Shaping a minibinder against a PadR family regulator

This site on a PadR family transcriptional regulator from a Nitrososphaerota archaeon mixes aromatic and aliphatic side chains with arginines, acidic residues and loop backbone. A binder must cover the oily surfaces without stranding polar groups away from water. All structures and effects described here come from computer prediction, not measurement.

Target sequence: MVISHRRRWMDPQSVPRGFLRFYVLSLLSRSPEAGYSIMRTIEETTDGAWRPGPGTVYPLLRGMVDESLVRPKDSAGREGSVAYSITEKGKKALEEMQQGLLSAVRRERAMIRMFADLLPANVFAQLFVRRHRDTFEILQQKVPGISPAERESSLKQLRILLESQLESIDSQLSPKDRRAR

Starting binder, 94 residues in four helices: SGSEYMDVVDAILDSFIIKALGPDDDMYEWVSFLINQVRSKIKDPEYEEIFEELLDEFDEEVDKIEPGEDEDAELFSLLLKFVKKLLEKLNKLA

Modelled complex:
Amino acid sequence: MVISHRRRWMDPQSVPRGFLRFYVLSLLSRSPEAGYSIMRTIEETTDGAWRPGPGTVYPLLRGMVDESLVRPKDSAGREGSVAYSITEKGKKALEEMQQGLLSAVRRERAMIRMFADLLPANVFAQLFVRRHRDTFEILQQKVPGISPAERESSLKQLRILLESQLESIDSQLSPKDRRAR
Amino acid sequence: SGSEYMDVVDAILDSFIIKALGPDDDMYEWVSFLINQVRSKIKDPEYEEIFEELLDEFDEEVDKIEPGEDEDAELFSLLLKFVKKLLEKLNKLA
């Protein structure tokens, strides 16, 4: 076989380091976990789309220990695996990453627009419908975790947006314009 | 099928969003991530053949990139060409 140079792109364990760091810190903020458990959780949560292995996860964890974001917890007398817990510095870093995530999503329209420009308009419309459904379902799962006051405000803002969007769509579907003949 | 085509489109957009969330991430690592996400969605042998042929072309062009300040921009430009060609060819089959 003469495709040995293509091996560079065949590693299913490849996951962007910055996002993986964010997700691992998020997991460890909930409870201490061993590297094996972290790998399994990522695979299960992403339905197999991300399968980082020991060669990815353990160097990441080692780096986070070196940065004092997490610390190993040695459970002497247990199964011999090392669990990691988040530090106070790690919690602060996670909060900063969360702020960066929201800002990046709101400001990175250029990336989405650039990708959209690679698609026929009808394909982009199909993509939009598909992603809107999926994102809305995720929001519904998060709603119970919002305080009652914030929940009401957020849902009212969403309702106003959706009503405006529905009006725009209805005006495009209606045969109000005789030029469509 | 048209469902598999949309799965590929969706995976590429997810990868672009992840790049937006980690602007300082290694560009080669991110490109590898995108390629593997796409590979994970391809099951149709015709899609696989197109994907692998285009990936071979992409990899040959990546080998020509000179190290330096422009390396990431050149890699990104090549990736966009790869993505555009892939989506055009798969769309014709969908």

Mutations always refer to the binder, and the starting design serves as the first lead.

Trial 1. D7→E + L13→W + V83→I. D7 forms a salt bridge with target R130, L13 lies against target I112, F115, L127 and R131, and V83 meets target L118. The modelled interaction is essentially unchanged, so none is kept. E7 loses the bridge, W13 also reaches target F124, and I83 stays on L118. Small gains and losses may cancel.

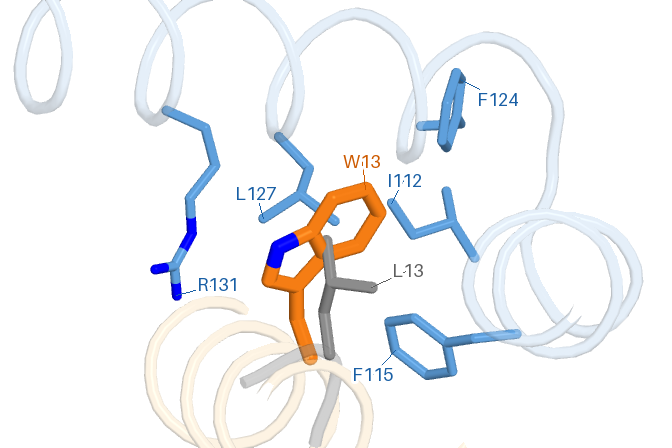
L13→W beside target I112, F115, F124, L127 and R131, with the old side chain gray, the new one orange and the target blue. Here and below, any dashes link polar atoms that lie close in one sampled model; the text counts only contacts that most of the models share.

Trial 2. L13→W alone enlarges the leucine that sits among target I112, F115, L127 and R131. It is predicted to be harmless, but is not adopted. The indole keeps those partners and adds F124, suggesting that there is room for a larger group but little reward for it.

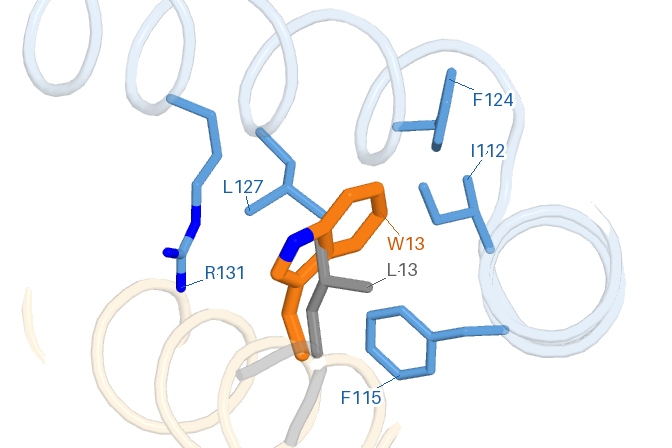
L13→W with target I112, F115, F124, L127 and R131.

Trial 3. D10→S replaces an aspartate that touches target L127 and pairs with target R131, close to the like charge of target D134. The modelled interaction holds steady, and the current lead stands. Serine hydrogen-bonds to R131, and relief from repulsion may offset the lost salt bridge.

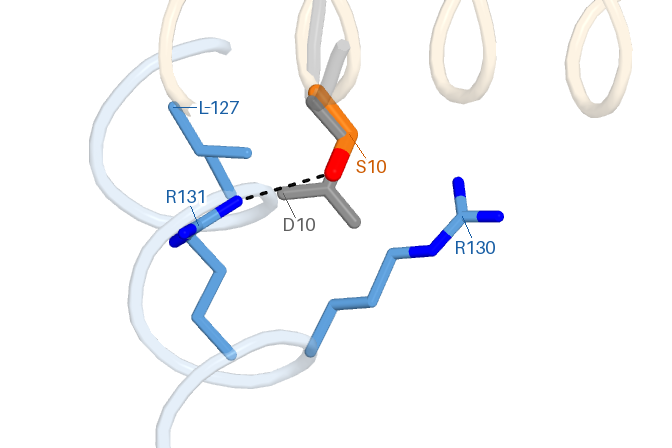
D10→S near target L127, R130 and R131.

Trial 4. D7→E + E52→R + V83→I. D7 pairs with target R130, E52 grazes target R6, and V83 rests on target L118. The set is predicted to be neutral and is left behind. E7 keeps the bridge this time, R52 finds no lasting partner, and I83 still meets L118, so the interface chemistry hardly changes.

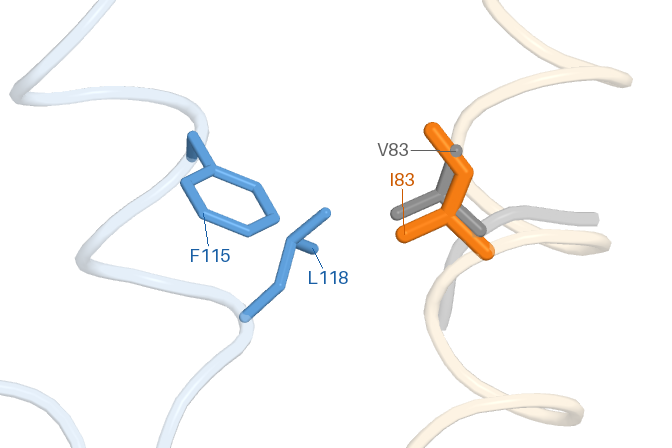
V83→I beside target F115 and L118.

Trial 5. L21→P alters the end of binder helix 1, where leucine touches target F19. The mutation is predicted to be very harmful and is rejected. The variant cannot be placed on the target with confidence. Proline lacks an amide hydrogen and restricts the backbone, so it may distort the end of the helix.

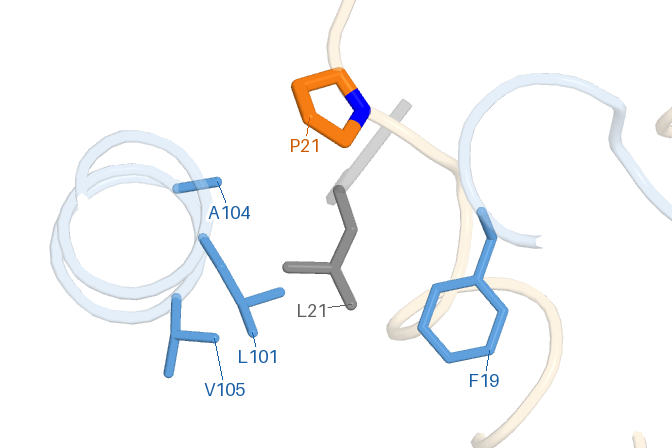
L21→P, overlaid on the earlier design's pose, with target F19, L101, A104 and V105.

Trial 6. K84→E reverses the charge of a helix 4 residue lying against target L118. The predicted effect is negligible, so lysine stays. Glutamate also touches L118, which suggests that this contact uses the side chain's hydrocarbon stem rather than its charged tip.

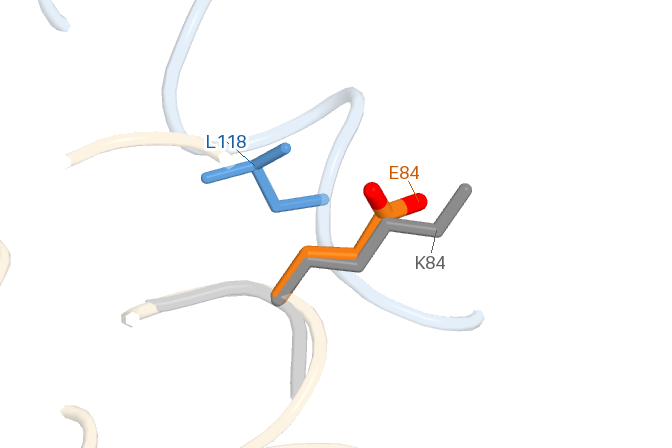
K84→E next to target L118.

Trial 7. G22→F adds a side chain in the loop after helix 1, where glycine has no steady contact. The modelled interaction gets stronger, and this variant becomes the current lead. The new ring nestles against target G18, F19, F22 and L101, probably burying an aromatic and aliphatic patch that glycine cannot cover.

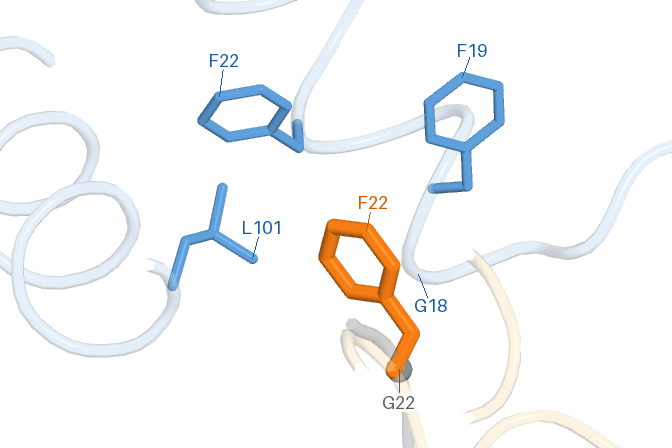
G22→F among target G18, F19, F22 and L101.

Trial 8. V9→P + F16→M + S32→L. V9 touches target F115, L119 and L127, and F16 covers target M111 and F115. S32 lies on target W9 and hydrogen-bonds to target S14. Together they are predicted to be helpful, and all three enter the current lead. P9 only skims its partners, M16 retains both of its own, and L32 spans target W9, D11 and S14. Better coverage of that loop is plausible, but no single mutation can be credited.

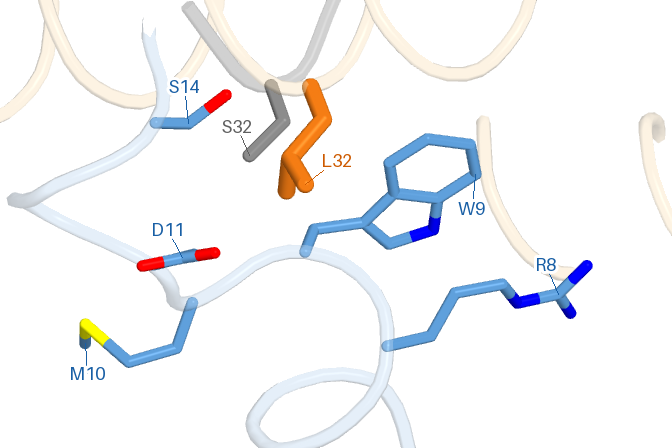
S32→L with target R8, W9, M10, D11 and S14.

Trial 9. Y5→I + L21→D + D59→K. Y5 brushes target V123, and L21 now rests on target L101. D59 touches target H5, pairs with R8 and hydrogen-bonds to W9. The modelled interaction stays about level, and none is retained. I5 loses contact, D21 touches L101 but approaches the like charge of target E108, and K59 keeps only packing against W9. The contacts do not explain this tolerance.

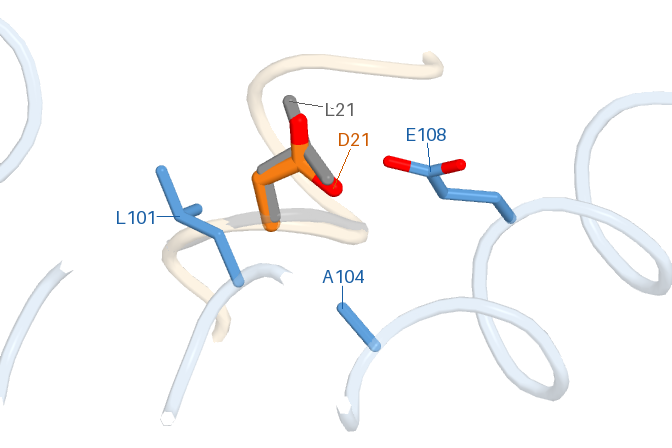
L21→D near target L101, A104 and E108.

Trial 10. D14→Y + A20→D + Y28→M. D14 pairs with target R131, and Y28 touches target W9. A20 fits against target R107, E108 and M111, with a backbone hydrogen bond to R107. The modelled interaction gets much weaker, and the set is discarded. Y14 trades the salt bridge for a hydrogen bond and packing, M28 stays on W9, and D20 keeps only M111. An acid crowded beside E108 is a likely cause, though the lost bridge may contribute.

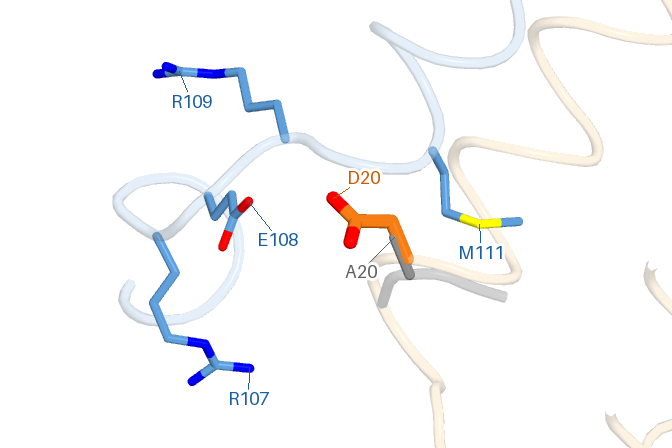
A20→D beside target R107, E108, R109 and M111.

Trial 11. L80→E changes a helix 4 leucine that touches target M114. This is predicted to be strongly harmful, so leucine remains. Glutamate hardly reaches M114. A carboxylate in nonpolar surroundings probably pays a desolvation cost, and may also unsettle the binder's own packing.

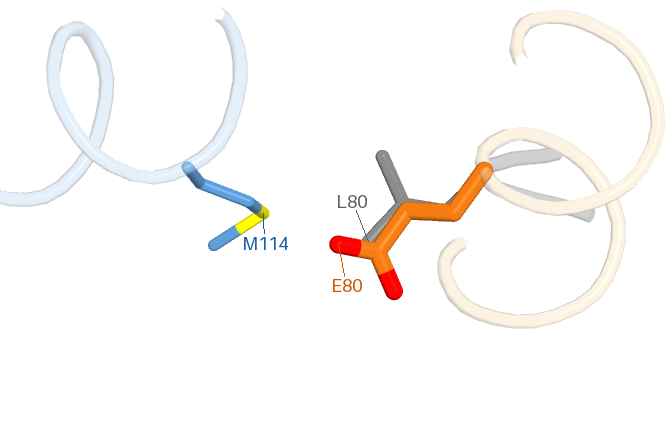
L80→E next to target M114.

Trial 12. L13→A + L55→A + V62→I. L13 contacts target I112, F115 and R131, L55 touches target H5 and W9, and V62 also meets W9. The modelled interaction weakens sharply, and all three are dropped. A13 loses I112, A55 loses H5, and I62 leaves W9 to graze target R8. Thinner packing in two regions could explain the loss, but their shares are unknown.

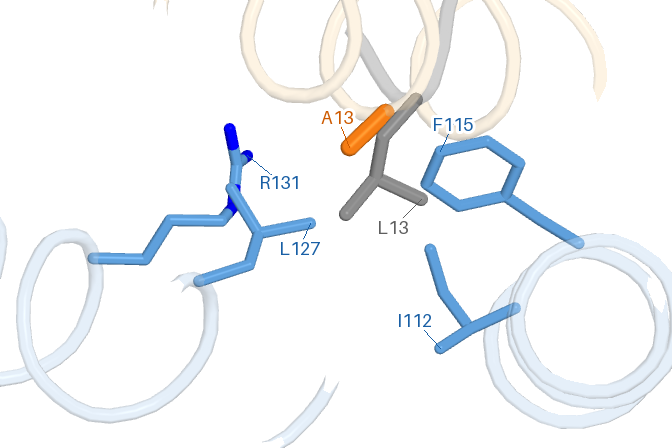
L13→A with target I112, F115, L127 and R131.

Trial 13. K19→F + L21→V + N36→L. K19 touches target M111, and L21 touches target L101. N36 hydrogen-bonds to the backbone of target W9 and D11 while lying along M10, D11 and P12. The combination is predicted to be harmful and is not kept. Binder F19 and V21 retain their partners, but L36 only skims the loop. Leucine's side chain cannot form hydrogen bonds, making it the likeliest cause.

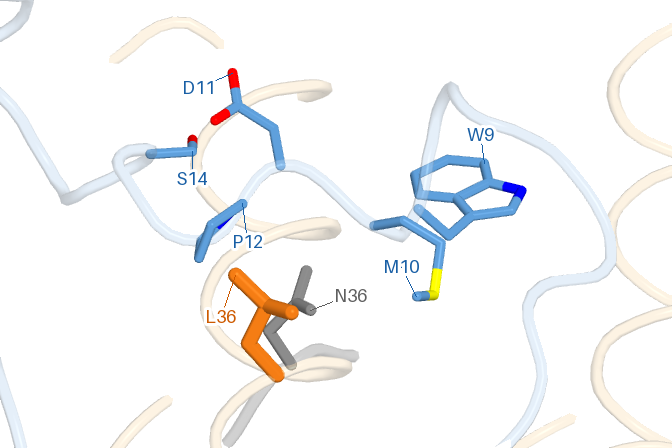
N36→L along target W9, M10, D11, P12 and S14.

Trial 14. L21→I + F22→M + L32→W. L21 meets target L101, binder F22 covers target G18, F19, F22 and L101, and L32 spans target W9, D11 and S14. The modelled interaction gets weaker, so the current lead stands. I21 keeps L101, M22 loses it, and W32 shifts to target R7. Binder V31 and I35 also lose W9, suggesting that the bulky indole may disrupt this cluster.

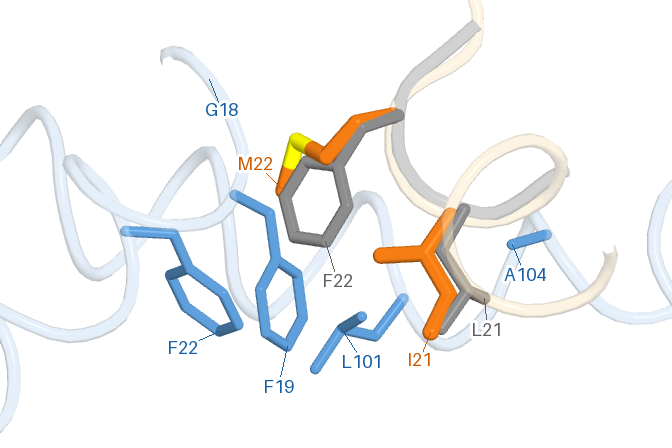
F22→M + L21→I with target G18, F19, F22, L101 and A104.

Trial 15. D10→S + F33→V + L87→F. D10 now pairs with target R130 and R131 and touches L127. F33 lies on target V15, P16 and W50, and L87 on target L119. The modelled interaction strengthens, and all three join the current lead. S10 hydrogen-bonds to R131, V33 meets target S14, V15 and P16, and F87 covers target F115, L118 and L119. Since D10→S was neutral in an earlier background, the other two mutations are the likelier sources of the gain.

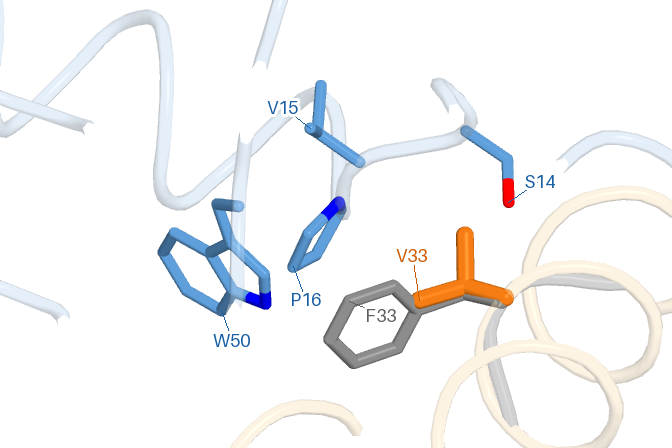
F33→V beside target S14, V15, P16 and W50.

Trial 16. D7→A + P23→D + L32→H. D7 pairs with target R130, P23 rests on target R107, and L32 touches target W9, D11 and S14. The set is predicted to be harmful and is rejected. A7 loses contact, D23 only brushes R107, and H32 gives up S14 while hydrogen-bonding to the D11 backbone. Losing the R130 bridge went with no net change in trial 1, so poorer packing at 23 or 32 may matter more.

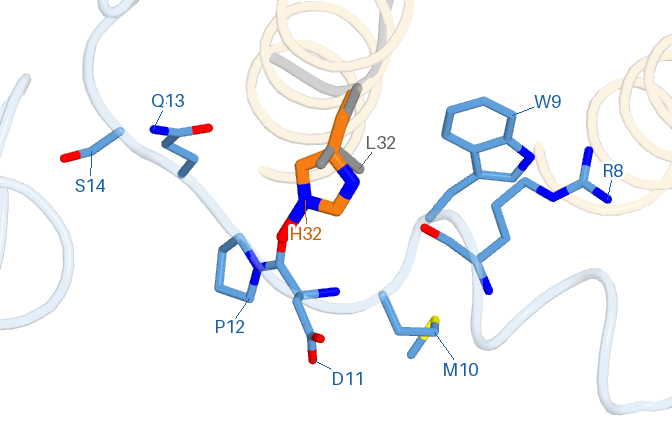
L32→H along the target segment from R8 to S14.

The best design is that of trial 15, whose modelled interface is confident and whose predicted interaction is much stronger than the starting design's. It carries V9→P + D10→S + F16→M + G22→F + S32→L + F33→V + L87→F.

Final sequence: SGSEYMDVPSAILDSMIIKALFPDDDMYEWVLVLINQVRSKIKDPEYEEIFEELLDEFDEEVDKIEPGEDEDAELFSLLLKFVKKLFEKLNKLA

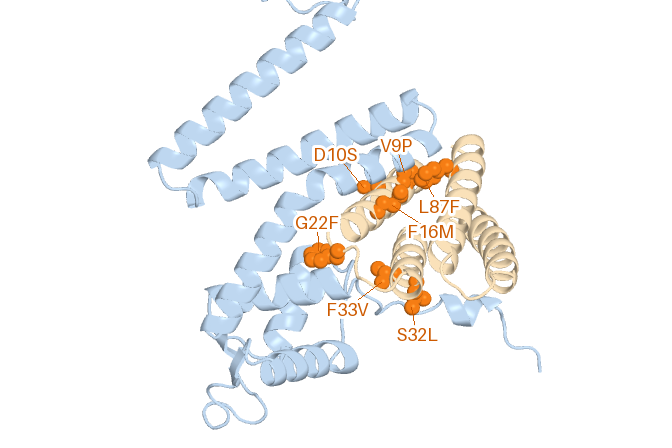
The whole final complex, with the target pale blue, the binder pale orange and the side chains that differ from the start as orange spheres.

The predictions favor a binder that covers three nonpolar regions. An aromatic ring at binder position 22 suits target F19, F22 and L101, and is the only gain traced to a single mutation. The target helix bearing M111, F115 and L118 is matched by substantial hydrophobic side chains at binder 13, 16, 76, 83 and 87. Target W9 is enclosed by aliphatic residues at binder 31, 32, 35, 55 and 62, together with F58, while a small valine at 33 fits against target P16.

Around these regions, the favored design keeps binder N36 for hydrogen bonds to the target backbone, D14 opposite target R131, and a small A20 against target R107 and E108, although these preferences rest on combined mutations. Charge appears less critical at binder 10, 59 and 84. The predictions argue most clearly against proline at 21 and glutamate at 80, and more tentatively against an acid at 20, alanine at 13 or 55, leucine at 36 and a bulky ring at 32.